# Side-chain swaps in a minibinder against an AsnC-type protein

The binder covered a surface of an HTH AsnC-type domain-containing protein formed by a helix, neighbouring strands and adjoining loops. The second and third helices of the 85-residue minibinder lay against this surface.

Target sequence: MKLDAYDRKILAALQRDGRLSNVQLAEEIGLSPSPCLRRVRMLEEAGVIRGYQANLDRDEVGLGLTVFVGVRVERHTDEHSEAFHRAVAALPEVISAFLVSGESDFLLQVVVPDLRAYDRFLTGSLLKLPGVSDIRSNFAIHTVKTPGALPLGHLPA

Starting binder: SREGVRLLDALIEQFEQAVAQDADPREIERLAVQIFDLAGRILLSLPEPVRKRQVAKLEEAAALWKATRKRQAAARARGESGDSQ

Computed backbone of the complex, before any changes:
Amino acid sequence: MKLDAYDRKILAALQRDGRLSNVQLAEEIGLSPSPCLRRVRMLEEAGVIRGYQANLDRDEVGLGLTVFVGVRVERHTDEHSEAFHRAVAALPEVISAFLVSGESDFLLQVVVPDLRAYDRFLTGSLLKLPGVSDIRSNFAIHTVKTPGALPLGHLPA
Amino acid sequence: SREGVRLLDALIEQFEQAVAQDADPREIERLAVQIFDLAGRILLSLPEPVRKRQVAKLEEAAALWKATRKRQAAARARGESGDSQ
Repeated sequence: MKLDAYDRKILAALQRDGRLSNVQLAEEIGLSPSPCLRRVRMLEEAGVIRGYQANLDRDEVGLGLTVFVGVRVERHTDEHSEAFHRAVAALPEVISAFLVSGESDFLLQVVVPDLRAYDRFLTGSLLKLPGVSDIRSNFAIHTVKTPGALPLGHLPA
Repeated sequence: SREGVRLLDALIEQFEQAVAQDADPREIERLAVQIFDLAGRILLSLPEPVRKRQVAKLEEAAALWKATRKRQAAARARGESGDSQ
């Protein structure tokens, strides 16, 4: 799907406030409500807009500890790799996971209430992942920037 | 290891002293980084009874660090009003 300047404005506005009414959105981007709604629906159908979610503050919901976890996995077969992917996908404490370059094979972002919870998760879940040979925990000391809106400056104006 | 636990205990003590003495915020942060960097390297290798004791000490240090960060942020907000001139 090719995105035009109106699509860019729609995406920027909705990333700022996903609860904008169609009338408010249309006014902000300079379209009448009908074509604005059609464009939003096209962006949703194409999967450019994957959905709408509340953004939660981790501390306010009691998830006070973020850990970036490097995992090394013994790679014997494709079955081990697929089993690892499925096991990680099933862990709600893991909010993102990437196959990465460098010394670790995977980098996970783990969110838990505190160090005691992390210790239980580490020994009860992470160590039991298929093929794990090493785990390195990098504790987030404090948050400098929270995840936010994706930058859209590369799109046509 | 016993050497890693001794070092971790010493770093926690230094951190607690630095907070109590209202030391330079950069020094307090440096100690916090050293504590949790070492913890991340050694905790998994410790026998369970030792690991549980160290986790409890680290939880207290983390709570102290969080409280210290809140005080520093409040102080910066007051000083930032004066310093922004």

All structures and effects came from computational prediction, and none was measured. Each variant was made from, and compared with, the best design so far, called the template.

## 1. R to Y at position 51

This mutant was predicted to bind the target far less avidly than the template. Binder R51, on helix 3, had formed a salt bridge with target D119. Tyrosine carries no positive charge to continue that pairing, and the variant could not be placed reliably on the target.

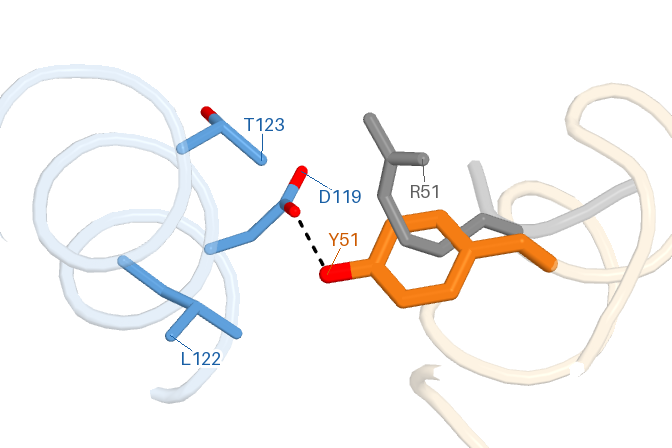
R to Y at binder position 51 beside target D119, L122 and T123, with the old side chain in gray, the new one in orange and target residues in blue. In every panel, a dashed line is a polar contact in that particular model; the text follows the consensus of the predictions, so the two can differ.

## 2. L to A at position 58

The variant was classed as affinity-lowering in the prediction. Both leucine and alanine at this helix 3 position only grazed target L115, so the contacts did not explain the loss. Leucine may have supported the binder's own helix packing.

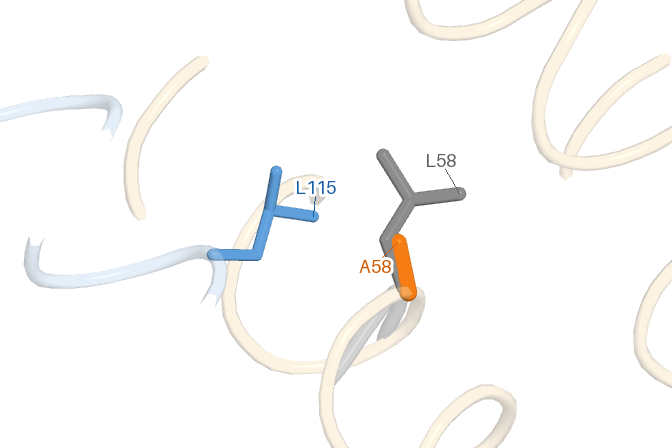
L to A at binder position 58, with target L115.

## 3. F to V at position 36

This swap was expected to make binding much weaker. Binder F36, on helix 2, had rested against target F139 and I141, whereas the valine variant had no dependable bound arrangement. A short, branched side chain probably substituted poorly for the ring on this hydrophobic patch, and valine is also less suited to helices.

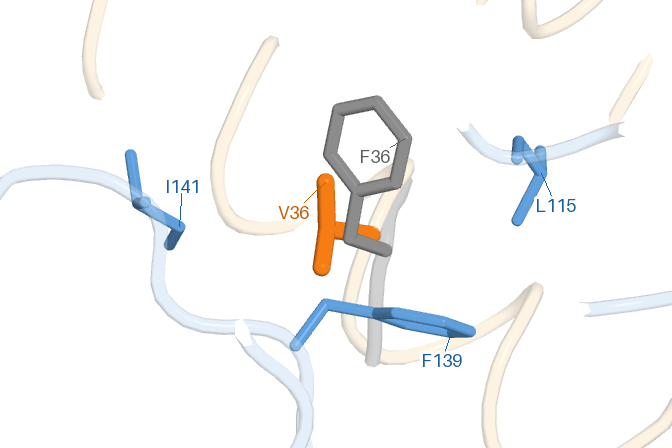
F to V at binder position 36, with target L115, F139 and I141.

## 4. E to D at position 29

The variant's predicted affinity was lower than the template's. Binder E29, on helix 2, had hydrogen-bonded to target H142. Aspartate keeps the charge but has less reach and a lower helix propensity. Either could have mattered, but the modelled complex was too uncertain to tell.

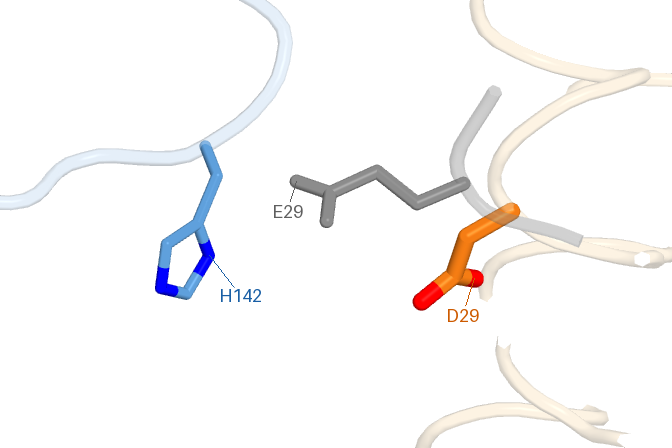
E to D at binder position 29, with target H142.

## 5. E to K at position 59

The variant probably bound worse, according to the prediction. Binder E59, on helix 3, had lain against target D114, a like charge, so a reversal might have seemed helpful. However, target R116 was also nearby and could have repelled lysine. No trustworthy placement emerged to test that inference.

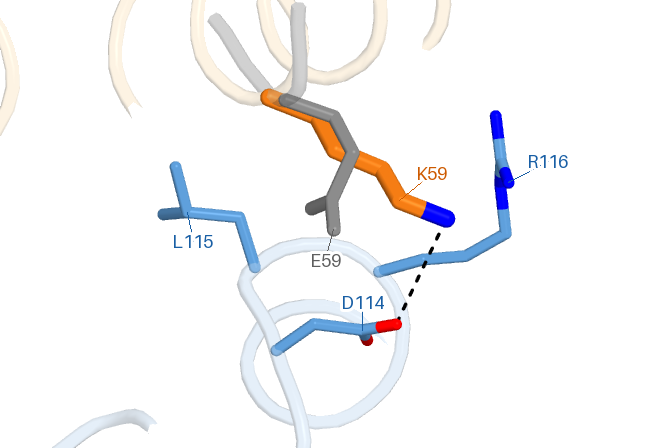
E to K at binder position 59, with target D114, L115 and R116.

## 6. W to F at position 65

The swap was roughly neutral for predicted binding, and the template was retained. Binder W65, on helix 3, had packed against target I141 and hydrogen-bonded to its backbone. Phenylalanine kept only the packing. Elsewhere, binder F36 reached target L115 and binder K52 formed a salt bridge with target D119. The hydrogen bond appeared dispensable, although these new contacts may have offset its loss.

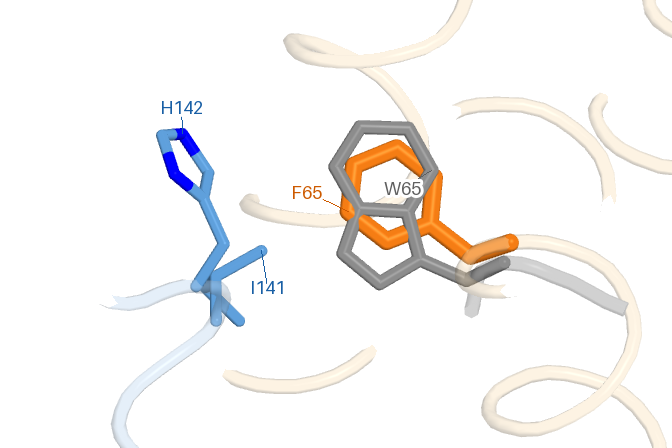
W to F at binder position 65, with target I141 and H142.

## 7. R to N at position 51

This mutant was predicted to bind far less avidly than the template. Asparagine is polar, but short and uncharged, and cannot reproduce binder R51's salt bridge to target D119. How the variant would sit on the target remained unresolved.

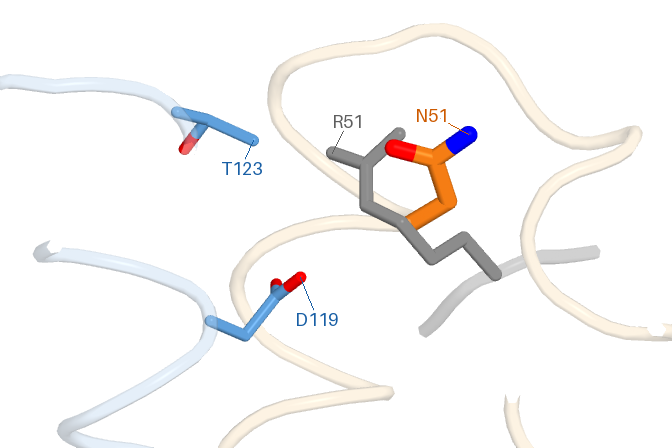
R to N at binder position 51, with the variant laid onto the earlier design's pose beside target D119 and T123.

## 8. R to Q at position 51

The prediction marked this variant as strongly affinity-lowering, again without a reliable complex. Glutamine reaches further than asparagine but is also neutral. With tyrosine and both amides faring poorly, the likeliest requirement was a positive charge opposite target D119.

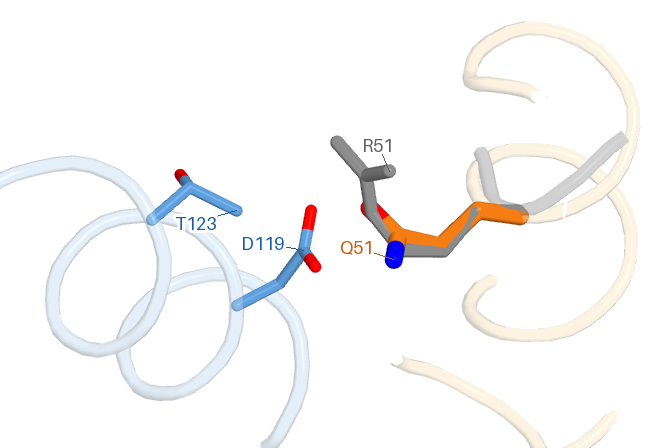
R to Q at binder position 51, with target D119 and T123.

## 9. A to E at position 56

This swap was expected to make binding tighter, and the variant became the template. Binder A56, on helix 3, had made no consistent contact with the target. Glutamate lay against target R116 and formed a salt bridge with it. The gain plausibly came from giving that positive side chain a partner at a previously idle position.

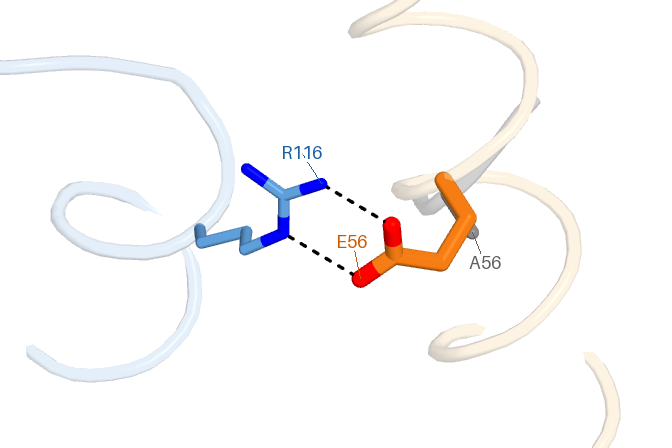
A to E at binder position 56, with target R116.

## 10. A to L at position 62

Predicted affinity was higher than the template's, and L62 was carried forward alongside E56. Alanine on binder helix 3 had only brushed target L115, while leucine lightly touched target L65, L115 and I141. Binder K66 exchanged its salt bridge with target D59 for a hydrogen bond to the backbone of target G64, and binder E29 lost its bond to target H142. Leucine may have filled a hydrophobic gap, though its light contacts left that explanation tentative.

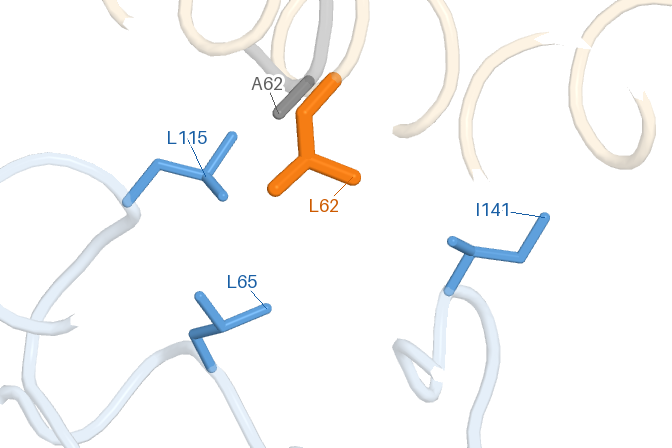
A to L at binder position 62, with target L65, L115 and I141.

## 11. G to M at position 40 and L to Q at position 44

In the prediction, this double variant bound much worse. On binder helix 2, G40 had lain in slight contact with target S137 and F139, and methionine packed against both and against target Y118. Binder L44 had packed on target L122 and L127, whereas glutamine only skimmed these and target I135. Binder E29 regained its bond to target H142. Crowding at position 40 or a polar group facing hydrophobic residues could have been responsible, but the swaps were not separated.

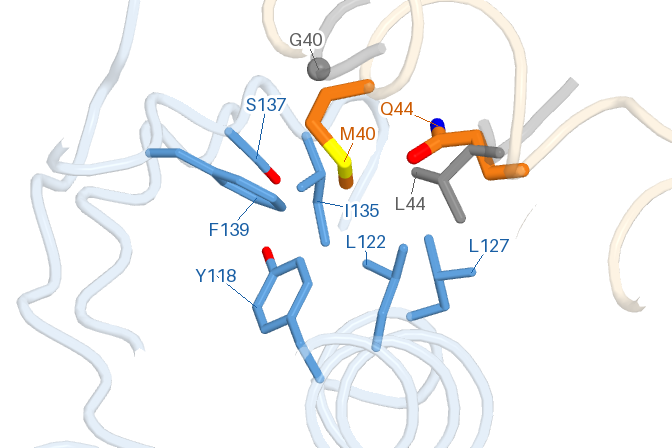
G to M at binder position 40 and L to Q at position 44, with target Y118, L122, L127, I135, S137 and F139.

## 12. L to A at position 44 and W to Y at position 65

The pair was a gain for predicted binding, and both swaps entered the template. Binder A44 still packed on target L122 but no longer on L127. Binder Y65 kept the packing on target I141 without tryptophan's backbone hydrogen bond. Binder G40 now formed a backbone-to-backbone hydrogen bond with target S137, and binder R51 packed on target T123. The smaller residues may have let the binder settle closer, although neither swap could be credited individually.

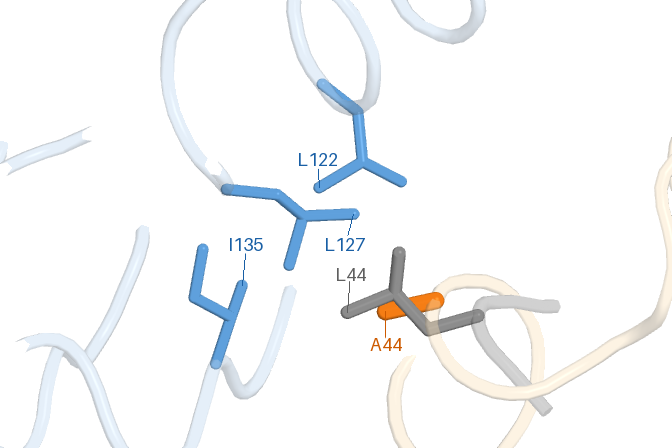
L to A at binder position 44, with target L122, L127 and I135.

## 13. F to W at position 36

This mutant was predicted to bind far less avidly than the template. Tryptophan kept the packing of binder F36 on target F139 and I141 and added L115, which binder L58 also engaged. The added contacts did not account for the decline. The larger ring may have strained a site that fitted phenylalanine closely.

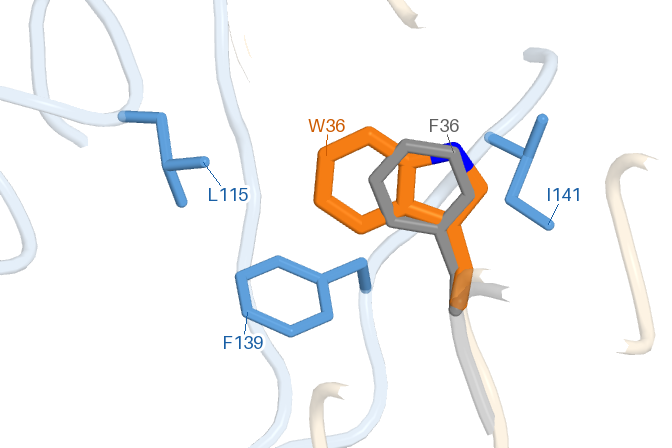
F to W at binder position 36, with target L115, F139 and I141.

## 14. Y to R at position 65

The variant was computed to be strongly affinity-lowering. Arginine packed on target I141, as tyrosine had, and restored the hydrogen bond to its backbone, while binder L58 gained packing on target L115. However, binder L62 lost its packing on I141, and binder K66 and R69 lost their hydrogen bonds to target G64 and H142, respectively. Since tryptophan, phenylalanine and tyrosine had all been accommodated, an aromatic ring seemed more important here than the hydrogen bond.

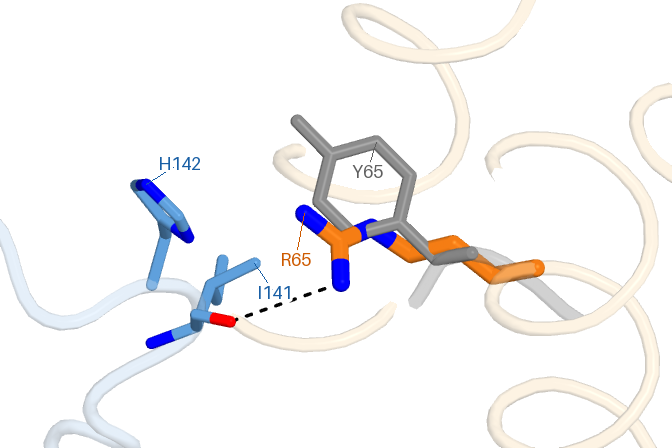
Y to R at binder position 65, with target I141 and H142.

## 15. G to Q at position 40

This swap was expected to make binding much weaker. Glutamine packed on target S137 and F139 in place of glycine's backbone hydrogen bond to S137. Binder F36 reached target L115, but three binder residues lost contacts: A44 with target L122, R51 with target T123, and E59 with the backbone of target R116. A bulky side chain probably held helix 2 away from the target strand, consistent with the earlier methionine-containing variant.

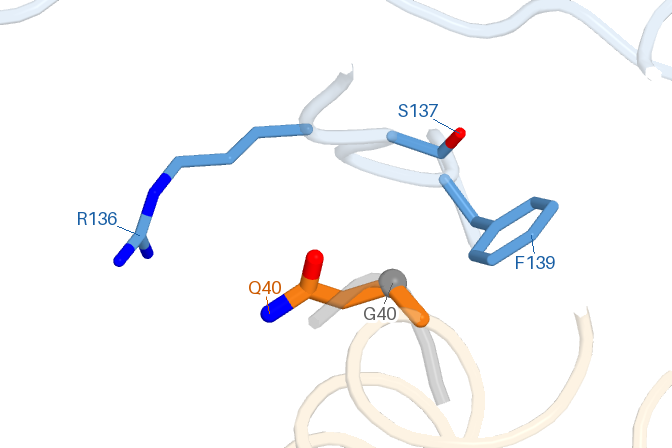
G to Q at binder position 40, with target R136, S137 and F139.

## 16. F to A at position 36

The variant's predicted affinity was lower than the template's. Alanine kept the contact with target F139 but not I141. Binder L62 also left I141, and binder K66 and R69 lost their hydrogen bonds to target G64 and H142. A salt bridge from binder K52 to target D119 and packing of binder L58 on target L115 evidently did not compensate. Both smaller and larger replacements had fared worse than phenylalanine, suggesting a specific shape requirement.

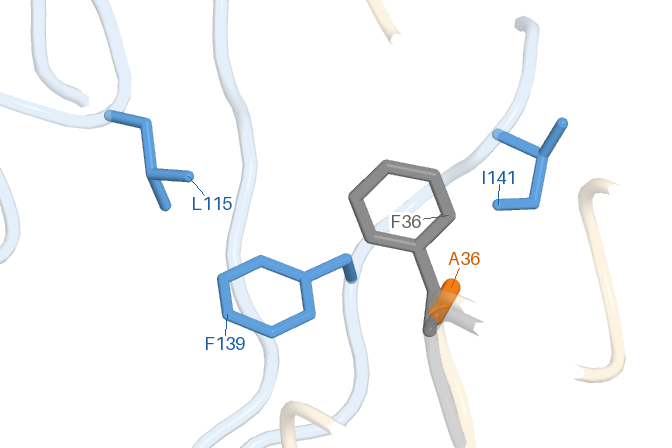
F to A at binder position 36, with target L115, F139 and I141.

Variant 12 was the best design overall. It carried A44, E56, L62 and Y65, had a confidently modelled interface, and was predicted to bind far better than the starting design.

Final binder: SREGVRLLDALIEQFEQAVAQDADPREIERLAVQIFDLAGRILASLPEPVRKRQVEKLEEALALYKATRKRQAAARARGESGDSQ

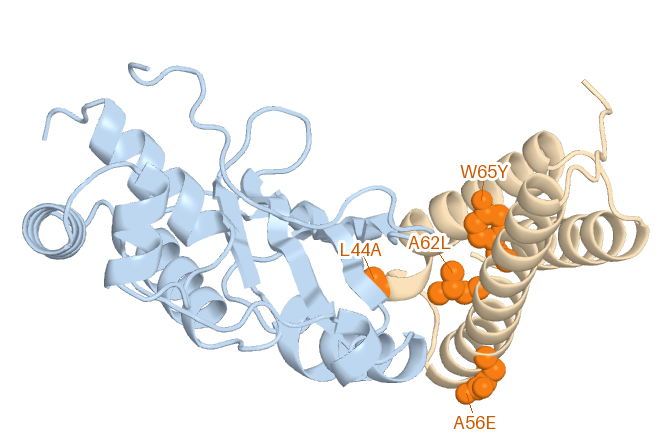
The final complex, with the target in pale blue, the binder in pale orange and side chains that differ from the start as orange spheres.

Against this target, the predictions favored charge pairing along its helix: binder R51 opposite target D119, and binder E56 and E59 beside target R116. Around target F139 and I141, they favored hydrophobic packing from phenylalanine at binder position 36, leucine at 62 and an aromatic ring at 65. Glycine at binder position 40 suited the close approach to target S137, and alanine at 44, tested only together with Y65, sufficed against target L122.

The predictions disfavored neutral residues at binder position 51, lysine at 59, arginine at 65, bulk at 40 and resizing F36. Shortening binder E29 or L58 was also unfavorable in the starting design, for less clear reasons.